Reshaping a nanobody against an HPr domain

A leucine projects from a helix of the target, an HPr domain-containing protein from Coriobacteriia, with a glutamate and two methionines close by. A second helix adds valines, a glutamine and another leucine to the site. The binder is a nanobody, with binding loops CDR1, CDR2 and CDR3. All structures and binding effects described here are computed, not measured.

Target sequence: MVELPCEITDPLGLHVQLAVLLASEAARWRSRVTLEHAGRTVDAKQTLELMMLGVRTGQHVVVRVEGADEATASVAIEKLLKTF

Starting binder: EVQLVESGGGVVQPGGSLRLSCAASGFTLKNFIMYWYRQAAGIERELIAAIDHDDSTAYVDSVKGRFTISRDNSENTMYLQMNSLRAEDTGLYYCARLNIYRIGGRILVLEIWGQGTLVTVSS

Predicted starting complex, target first:
Amino acid sequence: MVELPCEITDPLGLHVQLAVLLASEAARWRSRVTLEHAGRTVDAKQTLELMMLGVRTGQHVVVRVEGADEATASVAIEKLLKTF
Amino acid sequence: EVQLVESGGGVVQPGGSLRLSCAASGFTLKNFIMYWYRQAAGIERELIAAIDHDDSTAYVDSVKGRFTISRDNSENTMYLQMNSLRAEDTGLYYCARLNIYRIGGRILVLEIWGQGTLVTVSS
Repeated sequence: MVELPCEITDPLGLHVQLAVLLASEAARWRSRVTLEHAGRTVDAKQTLELMMLGVRTGQHVVVRVEGADEATASVAIEKLLKTF
Repeated sequence: EVQLVESGGGVVQPGGSLRLSCAASGFTLKNFIMYWYRQAAGIERELIAAIDHDDSTAYVDSVKGRFTISRDNSENTMYLQMNSLRAEDTGLYYCARLNIYRIGGRILVLEIWGQGTLVTVSS
């Protein structure tokens, strides 16, 4: 399992466009991908769940990647998260 | 050709109810993620409820248990049933459609929304 802590720096937080981008990237991989915020964990492949978390700018999340392709998946997901 | 038209807003007392409608034309509403924003004066637009192609729904905590998103595919219309309304629910309510385009491995995310319908909760 790979853990990817991230601070959301986009002025609009984890808004709809970022939620779609993360869900789309996560869906490329066989690994299970989850996002945790404030004790709540959601499936990062589910666009609605990401959209509704309400993560605001300056807040922290932890993305977890676990599966056979986790090493490769986590590199791609981390690259995306660094733009958030 | 693609249009979303919100209606059903109005003035209501605290504790009251309203049902908002979002009539869709130019596309089949069931094929898209649809959602409601609201915007109060001086506050950024807030995503409050969403419905997916498979009718699964999601809500922000502030409206959970009070608001219900639904759709009627035969009328190509989405609804927001708002119960137990509070002063903080006052605002302009927009329905929105999420567009995701996949072009050569790239992803383009666009939103389409209407002009909104005003909800005022006042004593």

Numbering runs sequentially along each chain, without an antibody scheme. Initially, binder Ile33, Ala50, Asp52 and Ala58 surround target Leu48, while binder Tyr35 and Leu47 meet target Met51. CDR3 covers target Val16, Gln17, Val20 and Leu21. Each variant is built from and compared with the reference, the best design so far.

1. Does p.Ala58Leu/p.Arg102Ala/p.Ile107Trp/p.Glu111Asn weaken or strengthen the binder's grip? It greatly weakens the predicted grip. In the reference, binder Ala58 rests against target Leu48 and Met52, and binder Ile107 against target Leu21. Both grow bulkier, but the variant cannot be placed reliably, so contacts cannot identify the harmful swap.

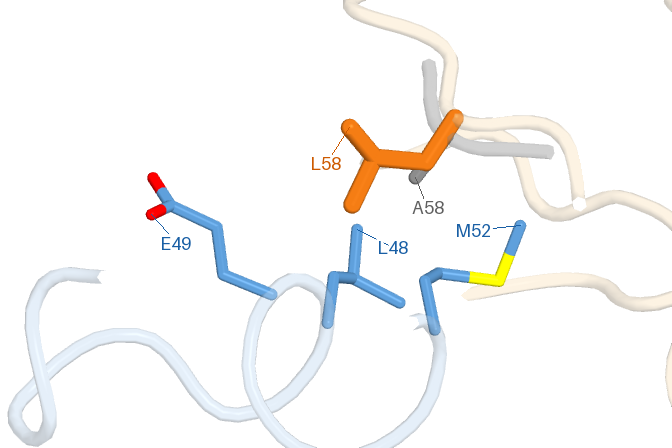
The p.Ala58Leu swap, with the old side chain gray, the new one orange, and target Leu48, Glu49 and Met52 blue. Each close-up shows one of several predicted models, with close polar atoms joined by dashes; some don't hold up in repeat predictions, and the text doesn't count them.

2. What happens to affinity when p.Ala58Tyr/p.Ile107Met/p.Glu111Asn is introduced? Predicted affinity falls steeply. A large ring replaces the methyl beside target Leu48 and Met52, a flexible chain replaces the branched one on target Leu21, and a charge near target Val16 disappears. No dependable pose emerges to separate these effects.

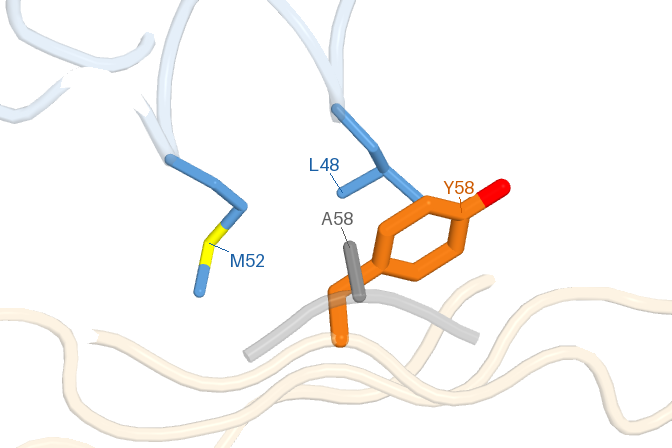
The p.Ala58Tyr swap beside target Leu48 and Met52.

3. Would a colleague be right that p.Asp52Val/p.Ala58Arg binds more poorly than the reference? No, it is predicted to bind more strongly. In CDR2, Arg58 keeps alanine's contacts with target Leu48 and Met52, while binder Val52 only grazes the leucine. Arginine's long stem and positive tip plausibly suit a greasy patch bordered by target Glu49, though neither swap is tested alone. Elsewhere, binder Asp61 meets target Arg40, and binder Ile107 replaces Leu98 and Val109 on target Val20. Both swaps are carried forward.

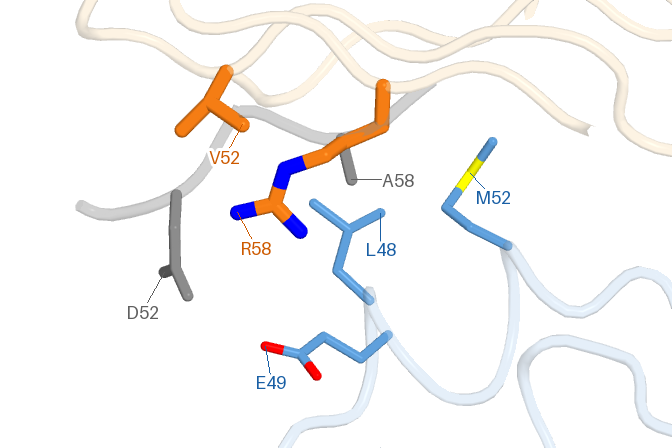
The p.Asp52Val/p.Ala58Arg swaps with target Leu48, Glu49 and Met52.

4. Does p.Ala50Trp/p.Arg102Leu strengthen the binder's hold? No, modelled binding gets much weaker. Binder Ala50 lightly touches target Leu48 and Met52 in the reference, and binder Arg102 brushes target Ser24. Tryptophan may be too large for alanine's space, but without a trustworthy pose this remains a guess.

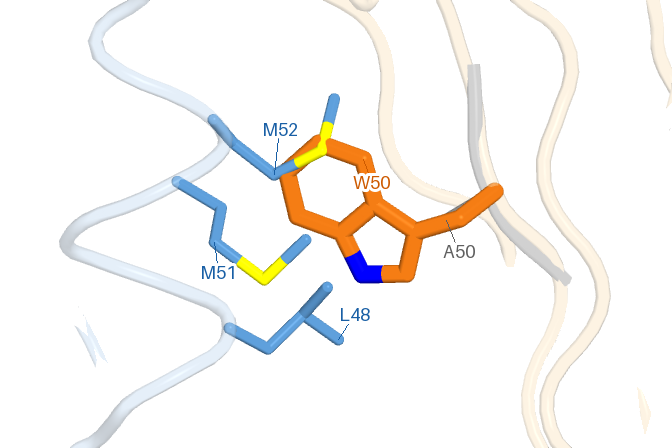
The p.Ala50Trp swap laid onto the reference pose, with target Leu48, Met51 and Met52.

5. How does p.Tyr35Ala/p.Arg58Pro/p.Leu98Val/p.Ile100Val alter the interaction? The computed interaction is greatly diminished. The swaps shorten side chains that cover target Met51, Leu48, Met52, Val16 and Val20, and proline also constrains the backbone. The variant finds no convincing pose, perhaps because it gives up packing on both helices at once.

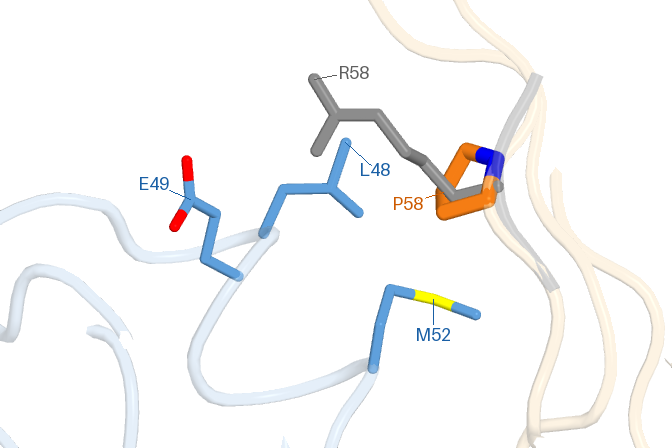
The p.Arg58Pro swap laid onto the reference pose, with target Leu48, Glu49 and Met52.

6. Is the grip weakened or strengthened by p.Asn99Asp/p.Arg102Tyr/p.Gly105Asp/p.Val109Phe? It is predicted to be strengthened. Binder Val109 lies against target Val16 and Gln17, whereas Phe109 covers target Gln17 and Val20, suggesting that a broad ring suits this helix face. Binder Tyr102 skims target Val20 as well as Ser24, and positions 99 and 105 make no lasting contact before or after. The credit cannot be divided, and all four CDR3 swaps join the reference.

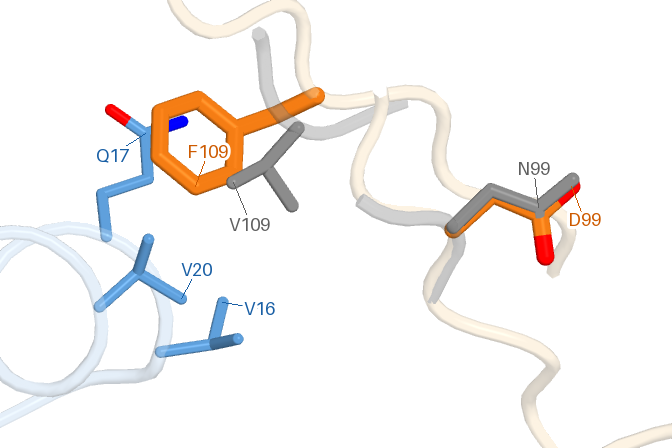
The p.Asn99Asp/p.Val109Phe swaps with target Val16, Gln17 and Val20.

7. What becomes of affinity with p.Leu98Tyr/p.Ile100Tyr/p.Glu111Lys? Computed affinity drops sharply. Binder Leu98 and Ile100 sit on target Val16 and Val20, respectively, in the reference. Tyrosines may crowd these aliphatic contacts, and lysine reverses a charge near target Gln17, but the new pose is too uncertain to test either explanation.

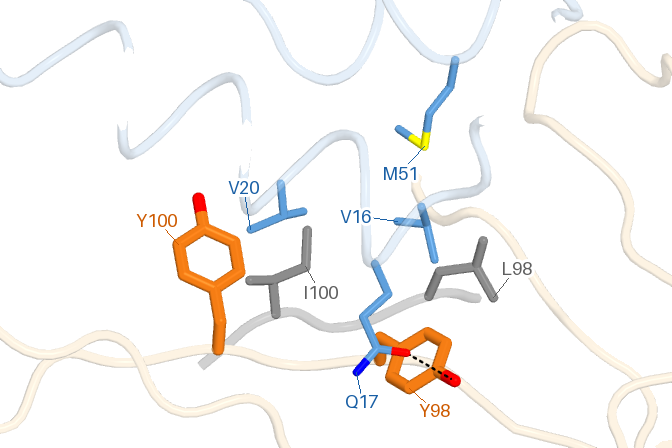
The p.Leu98Tyr/p.Ile100Tyr swaps with target Val16, Gln17, Val20 and Met51.

8. Is it true that p.Arg58Met/p.Leu98Met/p.Phe109Tyr/p.Glu111Gln binds more poorly than the reference? Yes, far more poorly in the prediction. In the current reference, binder Arg58 forms a salt bridge with target Glu49. Methionine preserves the packing there but cannot pair charges. Binder Met98 also loses leucine's hold on target Val16, while Tyr109 keeps phenylalanine's partners. Either loss could contribute.

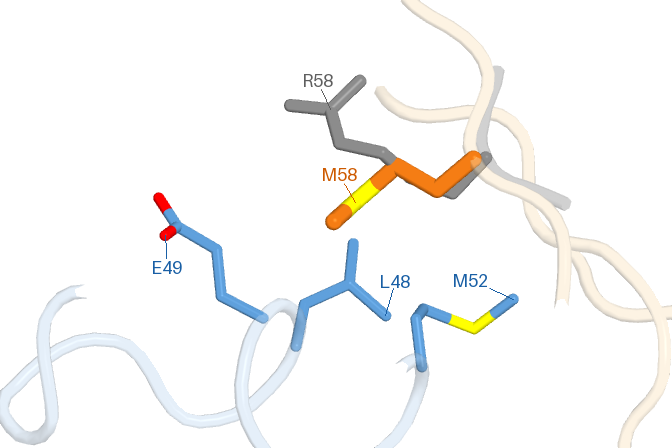
The p.Arg58Met swap with target Leu48, Glu49 and Met52.

9. Does p.Val52Asp/p.Asp54Leu/p.Arg58Ala tighten the binder's hold? No, predicted binding is much weaker. Binder Ala58 still meets target Leu48 and Met52, but the salt bridge is gone, a likely cost. Binder Asp52 loses valine's light touch on target Leu48, and position 54 stays off the target. A new hydrogen bond from binder Tyr102 to target Ser24 does not compensate.

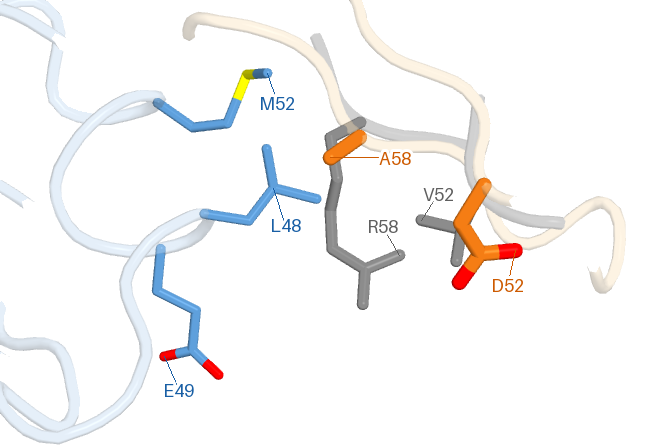
The p.Val52Asp/p.Arg58Ala swaps with target Leu48, Glu49 and Met52.

10. How does the interaction change with p.Arg58Tyr/p.Leu98Val? The modelled interaction is severely diminished. Binder Tyr58 retains contact with target Leu48 and Met52, as does binder Val98 with target Val16. The evident loss is the bridge to target Glu49, suggesting that packing alone cannot replace it, although the shorter side chain at 98 may also matter.

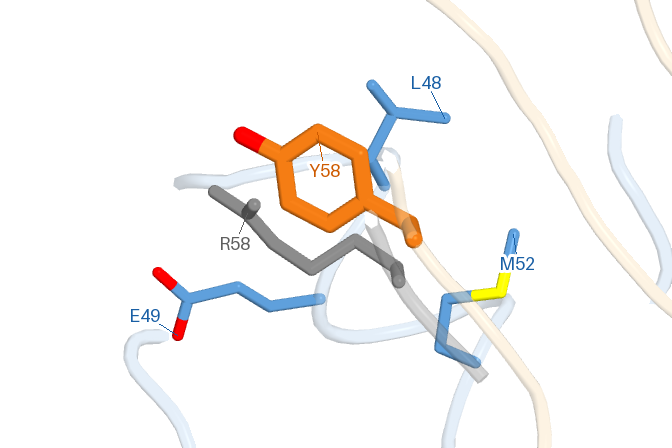
The p.Arg58Tyr swap with target Leu48, Glu49 and Met52.

11. Does p.Tyr59Leu/p.Ile107Ser loosen or tighten the grip? It loosens the predicted grip considerably. Binder Ile107 presses against target Val20, which the small, polar serine scarcely reaches. Binder position 59 grazes target Met52 either way. Lost hydrophobic cover is a plausible cause, and the decline comes despite a new hydrogen bond between binder Glu111 and target Gln17.

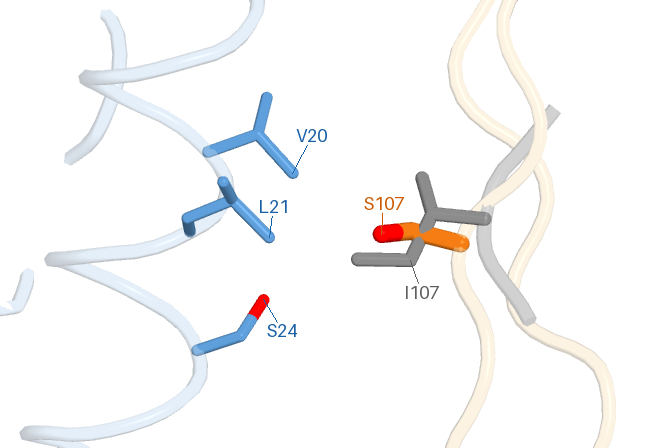
The p.Ile107Ser swap with target Val20, Leu21 and Ser24.

12. What happens to affinity with p.Ala50Trp/p.Tyr59Leu/p.Phe109Gln/p.Glu111Gln? It is expected to fall a long way. Tryptophan again adds bulk near target Leu48 and Met52, while a polar amide replaces the ring covering target Gln17 and Val20. Either could hurt, but no reliable arrangement shows the new contacts.

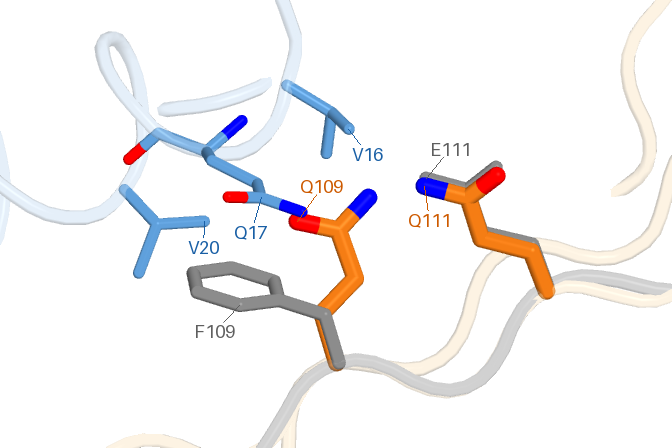
The p.Phe109Gln/p.Glu111Gln swaps laid onto the reference pose, with target Val16, Gln17 and Val20.

13. Would a colleague be right that p.Arg58Met/p.Ile107Leu/p.Phe109His binds more poorly than the reference? Yes, computed binding is far poorer. Binder Met58 touches target Glu49 without a salt bridge. Binder Leu107 shifts to target Leu21 and binder His109 hydrogen-bonds to target Gln17, so both leave target Val20. These losses seem to outweigh fresh packing elsewhere, including binder Ile33 and Tyr35 on target Leu48.

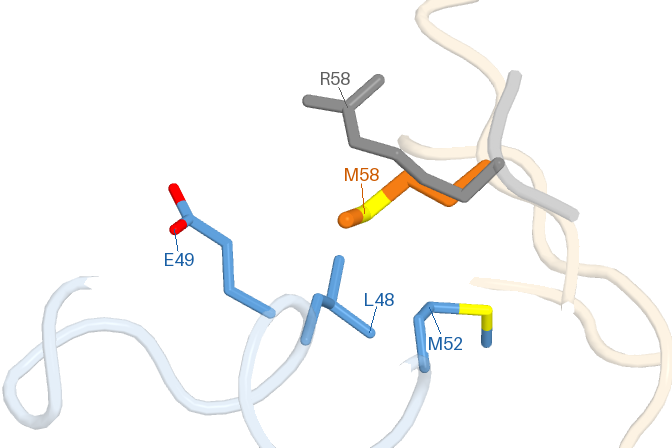
The p.Arg58Met swap beside target Leu48, Glu49 and Met52.

14. Does p.Val52Asp/p.Tyr59Leu strengthen the hold on the target? No, predicted binding gets weaker, though less drastically than in the earlier setbacks. Binder Asp52 gives up a faint contact with target Leu48, while binder Leu59 brushes target Met52 just as tyrosine does. Such small changes do not readily explain the decline.

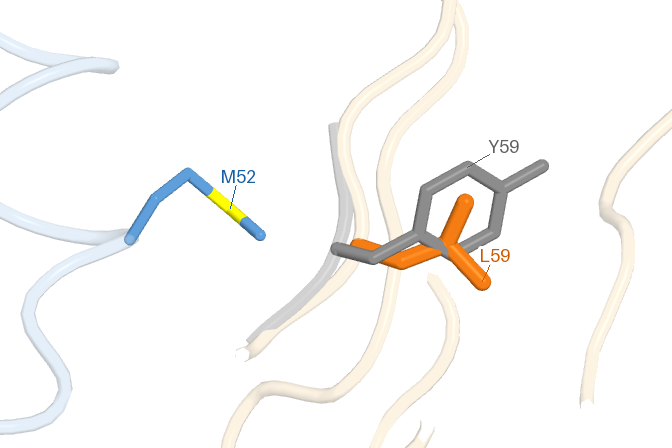
The p.Tyr59Leu swap beside target Met52.

15. How does p.Tyr59Arg/p.Leu98Glu/p.Ile107Met affect the interaction? The predicted interaction is greatly diminished. Glutamate puts a charge where binder Leu98 meets target Val16, and burying a charge against hydrocarbon is usually costly. The swaps near target Met52 and Val20 may contribute too, and the variant has no credible pose to settle the matter.

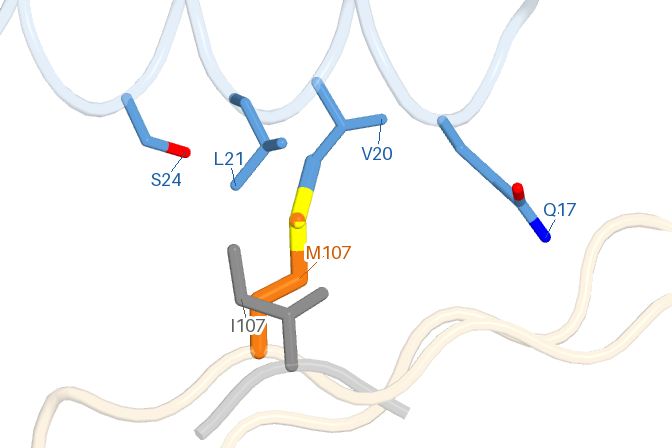
The p.Ile107Met swap with target Gln17, Val20, Leu21 and Ser24.

16. Does p.Tyr35Ala/p.Tyr59Leu/p.Tyr102Phe/p.Phe109His weaken or strengthen the grip? It weakens the modelled grip sharply. Alanine removes the CDR1 ring lying on target Met51, and histidine offers target Gln17 and Val20 a smaller, more polar ring. Reduced hydrophobic packing is a reasonable suspicion, although the variant's placement is uncertain.

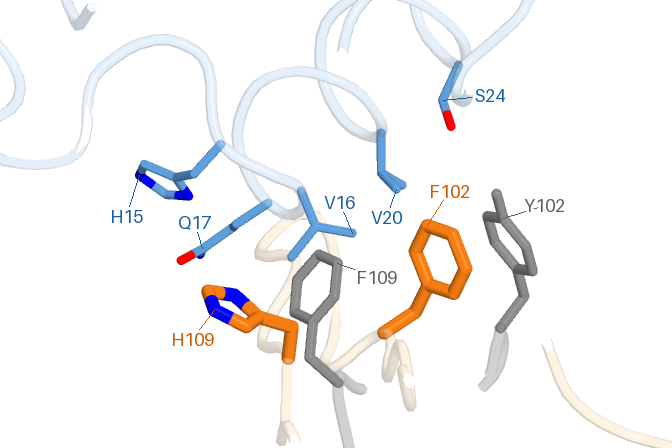
The p.Tyr102Phe/p.Phe109His swaps with target His15, Val16, Gln17, Val20 and Ser24.

17. What happens to affinity when p.Leu29Ser/p.Val52Asp/p.Asp55Asn is introduced? Predicted affinity rises greatly. The restored binder Asp52 settles against target Leu48, which valine only grazes, and binder Ile33 gains target Thr47, Leu48 and Met51. Binder Glu46 loses a salt bridge to target Arg56, and binder Ile107 leaves target Val20. Positions 29 and 55 make no steady contact before or after. Since p.Val52Asp also appears in the losing variants 9 and 14, its companions here may help indirectly, perhaps by reseating CDR1 and CDR2. All three swaps are kept.

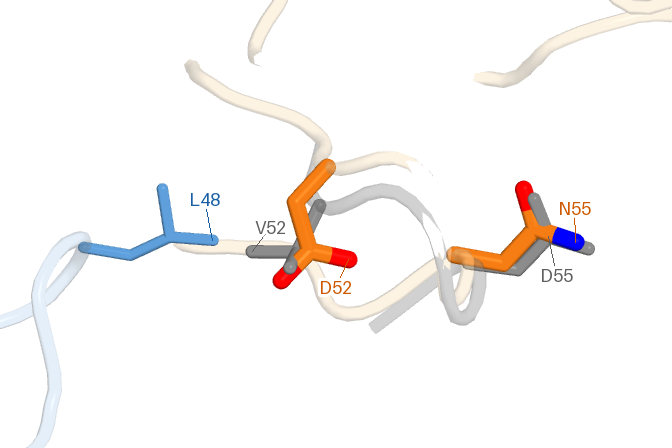
The p.Val52Asp/p.Asp55Asn swaps with target Leu48, the old binder laid onto the new pose.

18. Is it true that p.Arg58Tyr/p.Phe109Ser binds more poorly than the reference? Yes, it is predicted to bind far more poorly. Binder Tyr58 keeps target Leu48 and Met52 but loses target Glu49. Binder Ser109 hydrogen-bonds to target Gln17 while abandoning target Val20 and Leu21. Even with binder Tyr102 now bonding to target Ser24, the new polar contacts apparently cannot repay the lost salt bridge and ring.

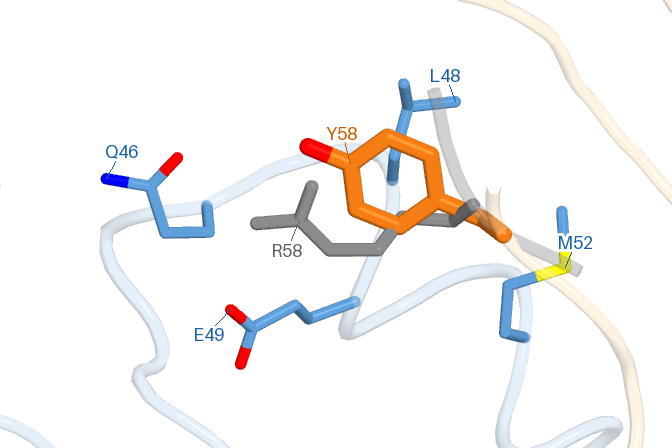
The p.Arg58Tyr swap with target Gln46, Leu48, Glu49 and Met52.

The best design is variant 17, which builds on variants 3 and 6 and is predicted to bind far better than the start, in a confidently modelled pose. Its net changes are p.Leu29Ser/p.Asp55Asn/p.Ala58Arg/p.Asn99Asp/p.Arg102Tyr/p.Gly105Asp/p.Val109Phe.

Final binder: EVQLVESGGGVVQPGGSLRLSCAASGFTSKNFIMYWYRQAAGIERELIAAIDHDNSTRYVDSVKGRFTISRDNSENTMYLQMNSLRAEDTGLYYCARLDIYYIGDRILFLEIWGQGTLVTVSS

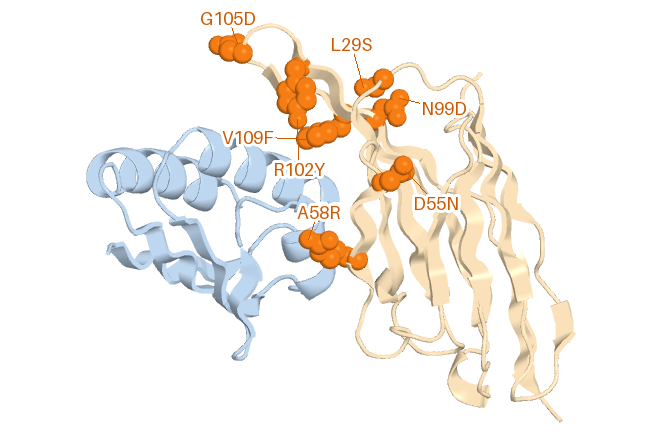
The final complex, with the target pale blue, the binder pale orange and side chains that differ from the start as orange spheres.

The predictions favor hydrophobic cover over both target helices, with matching polar partners alongside. The strongest pattern is arginine at binder position 58, lying along target Leu48 and Met52 while pairing with target Glu49. Binder Ile33, Tyr35, Leu47, a small Ala50 and Val60 supply nonpolar surface around target Met51 and Met52, and binder Glu44 pairs with target Arg56. Binder Asp52 on target Leu48 is favored in the company of Ser29 and Asn55.

On the other helix, the predictions favor aliphatic side chains at binder positions 98, 100 and 107 against target Val16, Val20 and Leu21, respectively. Binder Phe109 spans target Gln17, Val20 and Leu21, and binder Glu111 hydrogen-bonds to the glutamine. They disfavor replacing Arg58, removing the Tyr35 ring, placing large aromatics at 50, 98 or 100, adding charge at 98, and trading packing for polarity at 107 or 109. Because every variant combines swaps, each preference is an inference from the overall pattern.